A surface of exposed leucines and a tryptophan, bordered by polar side chains and backbone groups, poses a double problem: a binder must cover the nonpolar area closely while satisfying the polar groups it takes out of water. Here that surface spans helices, strands and loops of a histidine phosphatase family protein, and the binder is a nanobody. All structures and outcomes express a predictive model's view of the interface, and none is a laboratory measurement.

Target sequence: MKLTLLRHGRSRADDEGVHEGRYDSPLTDVGREQARRLAAYWQANPPGFDRAYCSTLQRAQQTAQVMAGALALPLTPSDLLREWDNGPLAGMDREEALEKYPIPAFRHDLDPFTQDGGESQAAIRARALQALALVWQGGGEDILVVSHGGFLNSMLRELLGVQHGWFAFEDTRFATLHLSRTSHTVMLTGVNLAPHLPE

Starting nanobody: EVQLVESGGGLVQPGRSLTLSCAASGFSIIFYAMGWYRQAPGKQRELVAAIFIAETTYADSVKGRFTISRDNAKNSIYLQMNSLRPEDTALYYCARSDSDTMDGGEIVWGQGTQVTVSS

Modelled complex:
Amino acid sequence: MKLTLLRHGRSRADDEGVHEGRYDSPLTDVGREQARRLAAYWQANPPGFDRAYCSTLQRAQQTAQVMAGALALPLTPSDLLREWDNGPLAGMDREEALEKYPIPAFRHDLDPFTQDGGESQAAIRARALQALALVWQGGGEDILVVSHGGFLNSMLRELLGVQHGWFAFEDTRFATLHLSRTSHTVMLTGVNLAPHLPE
Amino acid sequence: EVQLVESGGGLVQPGRSLTLSCAASGFSIIFYAMGWYRQAPGKQRELVAAIFIAETTYADSVKGRFTISRDNAKNSIYLQMNSLRPEDTALYYCARSDSDTMDGGEIVWGQGTQVTVSS
Repeated sequence: MKLTLLRHGRSRADDEGVHEGRYDSPLTDVGREQARRLAAYWQANPPGFDRAYCSTLQRAQQTAQVMAGALALPLTPSDLLREWDNGPLAGMDREEALEKYPIPAFRHDLDPFTQDGGESQAAIRARALQALALVWQGGGEDILVVSHGGFLNSMLRELLGVQHGWFAFEDTRFATLHLSRTSHTVMLTGVNLAPHLPE
Repeated sequence: EVQLVESGGGLVQPGRSLTLSCAASGFSIIFYAMGWYRQAPGKQRELVAAIFIAETTYADSVKGRFTISRDNAKNSIYLQMNSLRPEDTALYYCARSDSDTMDGGEIVWGQGTQVTVSS
């Protein structure tokens, strides 16, 4: 199985300078153009996707709809693919968020994202496994998943057995993996790829 | 070398809880079916719980009391055993199948950990 993990395009929240998480803003004009460029690249360089899954948050659905339309893919939205629930940070100004919820020096895996709510690391890892099960059992050999930086990092951490580190996912950038059913192996073949964007 | 090492067994009173752990080495657990079996004296080894990715199955006798889980970063599976009964007394084995289910492939066994539920 080939797995392509795509982050959504630039959203309105990015222009507003607020935290996203479950704050449900749409794509900007820049975000829509990023998605169109990727769709055109993949039409010219067909990846052979069998189906696509996306987060139910607008920014991800809108990105996925551009891909599914251009490539004639069946598209399944799922709440399992939503961003890491950052609790009260959603929609909060970045300076205000840092003042009210300073980054802790250490976080236990069961601690909520903030003292006032959100998903723990254990919770998002469990949700990432549920999403992987959805994709694994849904059939097909080349799968597109459209989601968010925090969630896609949690999925990669589970797939690769990594406890620490952060994989880059900029707007409309993607990672590629090969998952062998017969050898039970995972190979990361690309990270933060952007063949559709200039230099 | 492929190894499965169980821990967390012991003597507990009825109604109490216990957590079993199984540490795997020599392979990554992510795409193997992993499970817990148990064998009481004079009885055949029986499947207790299994997990493949996020899909779980349980024996009828433990549903609602036992929970299987996994931690891929620690390459381990766990069995949370609540509301323990004397009939849960057995040697508990960690197992790996190379199929998506425990009954479809070759099984690799751990050494086992004893659970005894007694007053």

Numbering is sequential along each chain and follows no antibody scheme. In the starting design, CDR1 residue F31 lies against the target's L132, W136, L159, L179, H184 and V186, with the binder's Y32 also meeting H184. In CDR2, F52, I53 and A54 cover the target helix from L129 to W136. The backbones of F31 and CDR3 residue D98 hydrogen-bond to target H184. Each trial modifies the running best, initially this design.

## Trial 1: F52->H

For F52->H, the model predicts greatly impaired binding. The binder's F52 rests on target W136, and the variant cannot be placed with confidence. Histidine's smaller, more polar ring may support that contact less well in this particular design. The substitution is not kept.

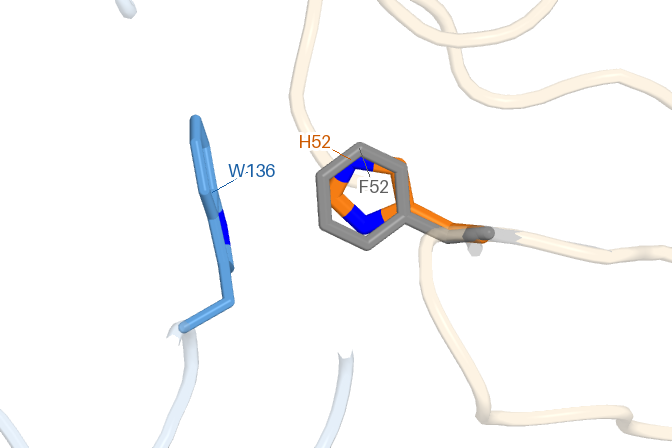
F52->H laid onto the earlier design's pose, with the old side chain gray, the new one orange and target W136 blue. Dashes in these pictures mark polar contacts in a single prediction; a bond that most other predictions lack is treated as absent in the text.

## Trial 2: F31->V + I53->D + E55->T + D98->T

The F31->V + I53->D + E55->T + D98->T variant sharply reduces predicted affinity and is discarded. No reliable pose emerges. Valine shrinks the binder's broadly engaged F31, while aspartate puts a charge where I53 meets the target's nonpolar L129, L132, A133 and W136. Burying a carboxylate is generally costly, but the four effects cannot be separated.

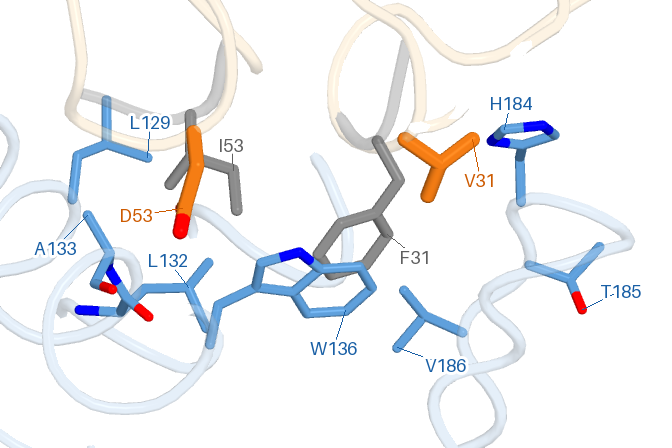
F31->V and I53->D overlaid on the earlier pose, near target L132, W136 and H184.

## Trial 3: A54->Y

With A54->Y, computed binding moves steeply downward. The binder's A54 holds its methyl group against L129 and Q130 of the target helix. The variant has no dependable pose, plausibly because a phenol ring needs more room than the helix leaves. Alanine stays.

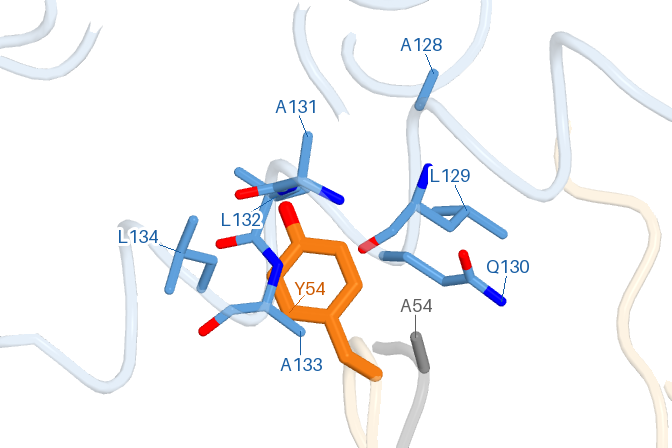
A54->Y overlaid on the earlier pose, beside target residues A128 to L134.

## Trial 4: S28->A

Per the model, S28->A probably leaves recognition of the target intact. Neither residue makes a lasting target contact from this CDR1 position. A hydrogen bond from framework N72 to the backbone of target E158 disappears at little apparent cost. With no gain, the starting design remains the running best.

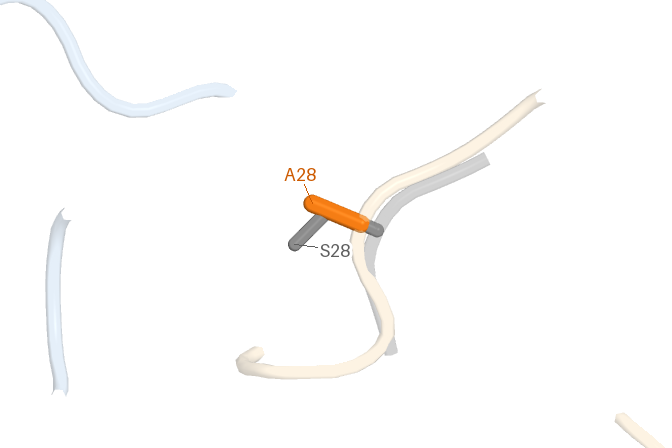
S28->A, with no target residue near enough to be drawn.

## Trial 5: S28->T + I53->L + E106->D + I107->L

Model output for S28->T + I53->L + E106->D + I107->L indicates impaired binding, and the set is dropped. Of these binder positions, only 53 steadily touches the target beforehand. Leucine moves the side-chain branch outward and may fit the helix less well, although the uncertain pose and accompanying substitutions leave this unproven.

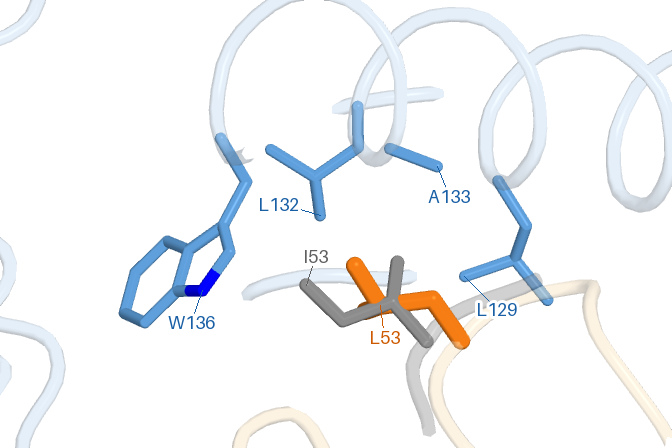
I53->L beside target L129, L132, A133 and W136.

## Trial 6: S28->P + I29->F + F31->L + F52->N

In the modelled complex, S28->P + I29->F + F31->L + F52->N is strongly affinity-reducing. The binder loses the rings of F31 and F52, both of which meet target W136, and proline may constrain CDR1. Any of these could matter, since the new arrangement is unresolved. None is carried forward.

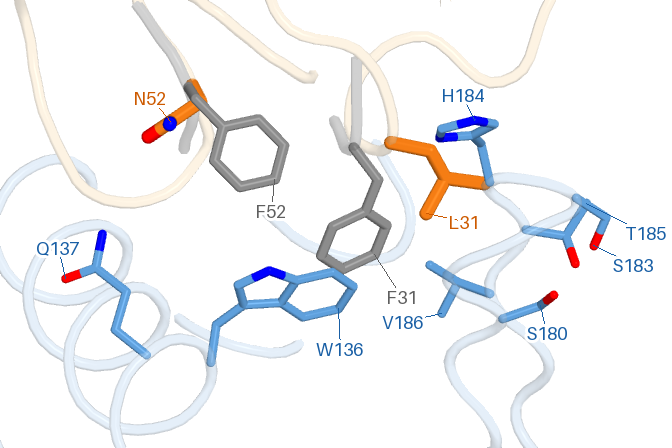
F31->L and F52->N overlaid on the earlier pose, near target W136, H184 and V186.

## Trial 7: I53->V

The predicted direction of binding for I53->V is sharply downward. Valine keeps the branching of the binder's I53 but is a carbon shorter, and no trustworthy pose results. Isoleucine is retained; its full reach may be needed to cover target L129, L132, A133 and W136.

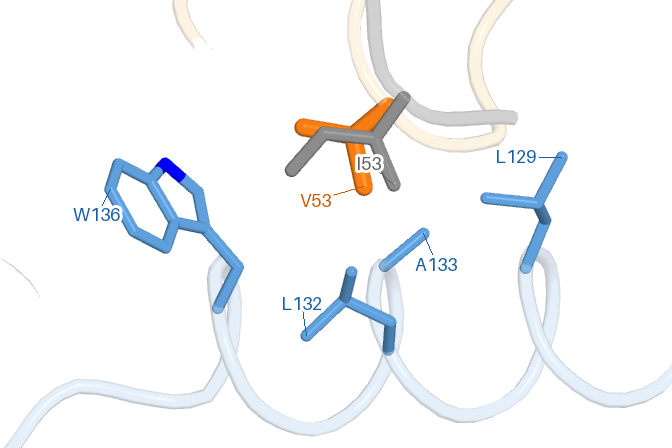
I53->V overlaid on the earlier pose, with target L129, L132, A133 and W136.

## Trial 8: I30->R + A54->W + E55->S + D98->T

According to the model, I30->R + A54->W + E55->S + D98->T probably impairs recognition severely. The binder's I30 and E55 only graze the target, whereas A54 sits against its helix. Tryptophan could crowd that spot, and arginine brings charge near target leucines, but without a credible pose neither cause is established. The running best is unchanged.

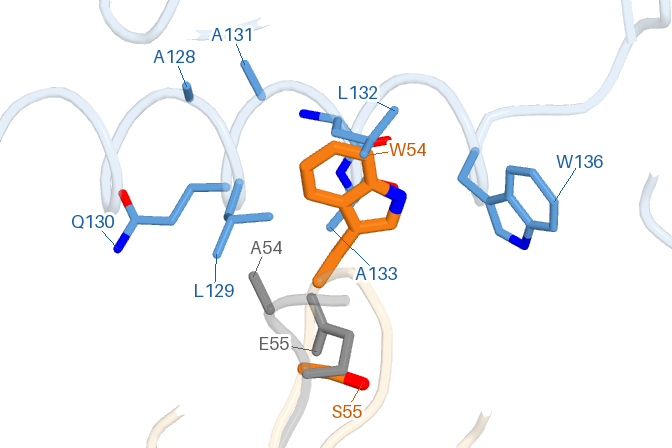
A54->W and E55->S overlaid on the earlier pose, near target L129, Q130 and W136.

## Trial 9: S28->T + F31->I + Y32->D + F52->L

For S28->T + F31->I + Y32->D + F52->L, the model predicts much weaker binding, and the set is rejected. The binder's aromatic contacts with target W136 and H184 are replaced together, and a charge enters CDR1. The variant has no settled placement, so the contacts cannot identify the harmful substitution.

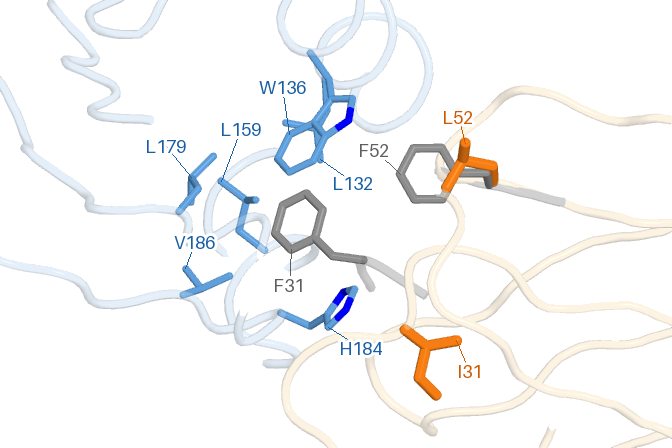
F31->I and F52->L overlaid on the earlier pose, near target W136, L179 and H184.

## Trial 10: F31->I

On its own, F31->I strongly enhances predicted affinity and becomes the running best. Where phenylalanine reaches across to the target helices, isoleucine lies along target L179, S180, R181 and T185, and its backbone hydrogen bond moves from H184 to R181. The binder's S28 gains a backbone-to-backbone hydrogen bond with H184, and its Y32 now leans on R181 and bonds to that residue's backbone. Framework R70 loses contact with target L129.

The compact, beta-branched side chain seems to let CDR1 settle against the target's strands. Its presence in trial 9 shows how a combination can conceal a useful substitution.

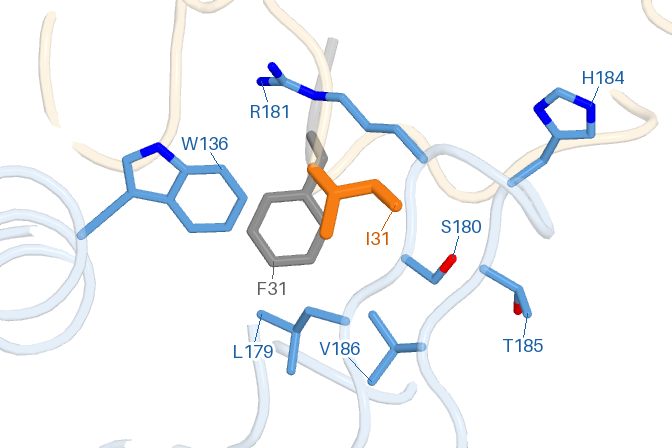
F31->I among target W136, L179, S180, R181, H184, T185 and V186.

## Trial 11: S28->T + I31->F + I53->L + I107->L

With S28->T + I31->F + I53->L + I107->L, computed binding falls far below the running best, which stands. The restored F31 resumes most of its original contacts, while the binder's Y32 leaves target R181 and its I30 leaves target L132. T28 merely brushes target H184, lacking serine's hydrogen bonds to H184 and T185. L53 keeps target A133 and W136 but loses L129 and L132. Both loops thus give up contacts, and either may explain the decline.

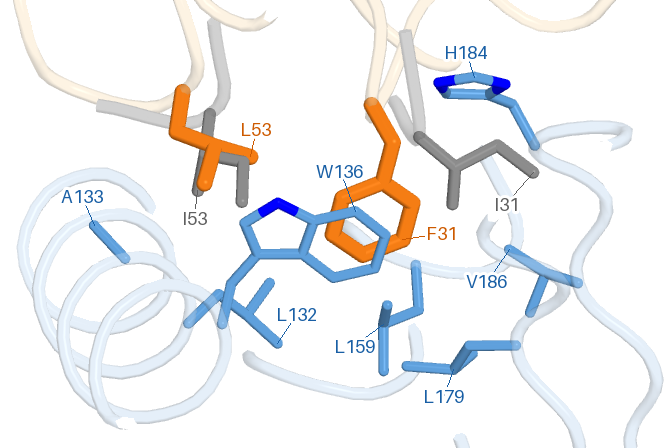
I31->F and I53->L near target A133, W136, L179 and H184.

## Trial 12: A54->H

Per the model, A54->H probably weakens recognition greatly, so alanine remains. Its contact with target L129 and Q130 gives way to an unresolved complex. Together with the tyrosine variant, this suggests that binder position 54 has little room for a ring.

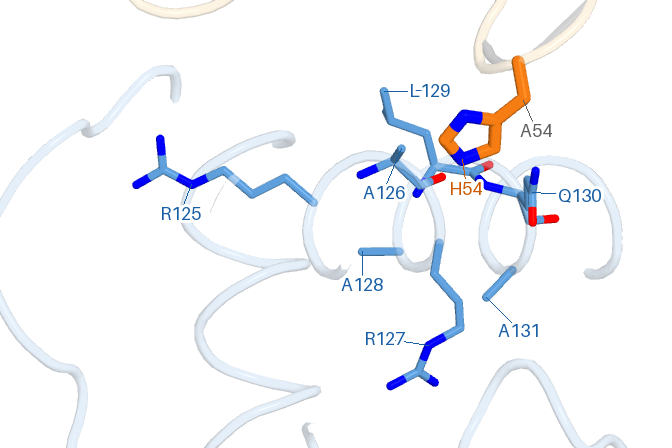
A54->H overlaid on the earlier pose, beside target residues R125 to A131.

## Trial 13: F27->H + Y32->Q + I53->W + D100->Y

Model output for F27->H + Y32->Q + I53->W + D100->Y shows heavily impaired binding. All four binder residues engage the target: F27 at H184, Y32 at R181 and H184, I53 along the helix, and CDR3 residue D100 through a hydrogen bond to W136 and a salt bridge to R181. Tyrosine cannot keep that salt bridge, and tryptophan may overfill position 53. No reliable pose distinguishes these possibilities, and the set is dropped.

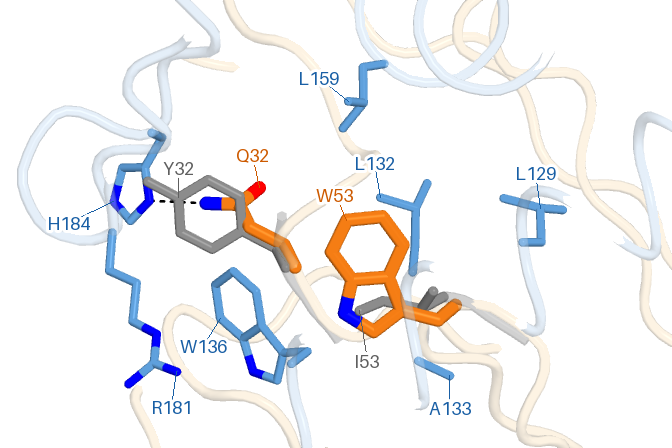
I53->W and Y32->Q near target L132, W136, R181 and H184.

## Trial 14: Y32->L

The Y32->L variant greatly reduces modelled affinity and is not kept. Leucine still touches target H184 but loses tyrosine's hydrogen bonds to H184 and the R181 backbone, along with its packing against R181. The binder's I31 also withdraws from target S180 and R181. In this setting, a purely nonpolar side chain appears to suit the site's polar border poorly.

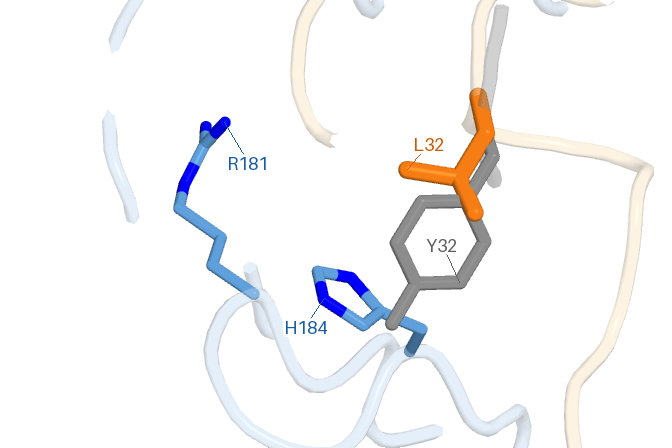
Y32->L beside target R181 and H184.

## Trial 15: I31->Y

For I31->Y, expected binding turns steeply downward, and isoleucine stays. Its fit along target L179, S180, R181 and T185 is replaced by no dependable pose. As with phenylalanine, a large ring may keep CDR1 from settling against the strands.

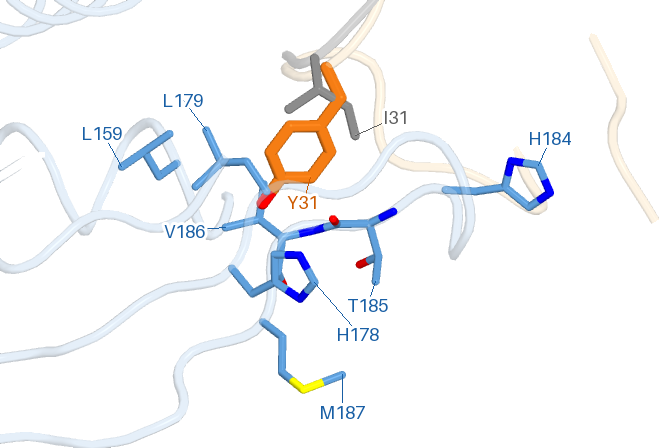
I31->Y overlaid on the earlier pose, near target L179, H184, T185 and V186.

## Trial 16: S28->A + I30->V + Y32->T + F52->H

According to the model, S28->A + I30->V + Y32->T + F52->H probably enhances recognition, and all four substitutions enter the running best. The binder's A28 keeps the backbone bond with target H184 but loses serine's bond to T185. V30 meets target L159, whereas I30 meets L132. T32 touches H184 without tyrosine's hydrogen bonds or R181 contact, and H52 preserves the packing against target W136. The binder's I31 gains target H184 and V186 while releasing L179, S180 and its backbone bond to R181.

These exchanges do not clearly explain the gain, and no single substitution can claim it. They do show that context matters: F52->H is unfavorable alone in the starting design, and Y32 proves replaceable despite trial 14.

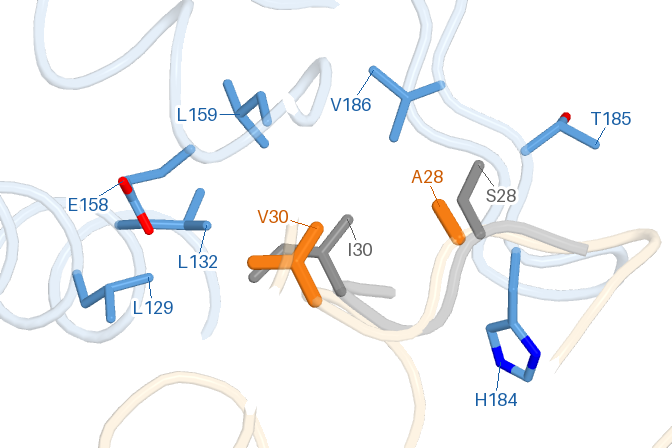
I30->V and S28->A near target L132, L159, H184 and T185.

## Trial 17: I31->M

For I31->M, the model predicts greatly impaired binding, and the substitution is rejected. The binder's I31 now rests against target W136, H184 and V186, whereas the variant cannot be reliably positioned. Methionine is nonpolar but flexible and unbranched, which suggests that shape matters here beyond hydrophobicity.

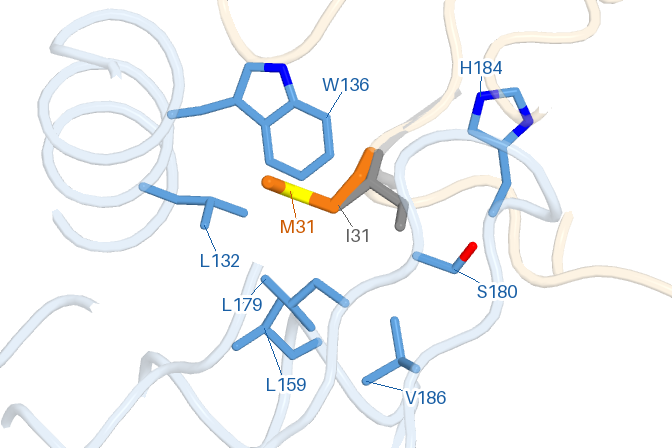
I31->M overlaid on the earlier pose, near target W136, H184 and V186.

## The resulting design

The overall best is the design from trial 16, with far better predicted binding than the start. It carries S28->A + I30->V + F31->I + Y32->T + F52->H, and its interface is modelled with confidence.

Final nanobody: EVQLVESGGGLVQPGRSLTLSCAASGFAIVITAMGWYRQAPGKQRELVAAIHIAETTYADSVKGRFTISRDNAKNSIYLQMNSLRPEDTALYYCARSDSDTMDGGEIVWGQGTQVTVSS

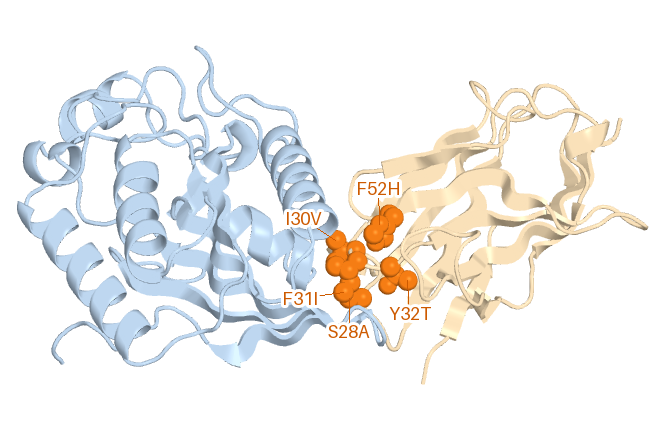
The final complex, with the target pale blue, the binder pale orange and side chains that differ from the start as orange spheres.

The predictions favor a binder that fits closely around target W136 and H184. Isoleucine is preferred at binder position 31, against W136, H184 and V186, and at position 53, against L132, A133 and W136. Position 54 favors a small alanine beside target L129 and Q130, and position 52 a ring against W136, with histidine acceptable in the final context. In CDR1, F27, T32 and the backbone of A28 surround target H184, while V30 meets L159. Hydrogen bonds from the binder's N72, R96 and D100 reach target E158, H184 and W136, respectively, and framework A73 touches target Q163.

The predictions disfavor aromatic residues or methionine at 31, rings at 54, valine at 53, and leucine in place of tyrosine at 32. Other replacements at 53 also fare poorly, though only tested in combinations. Overall, they reward nonpolar side chains of a particular length and branching, each judged alongside its neighbors.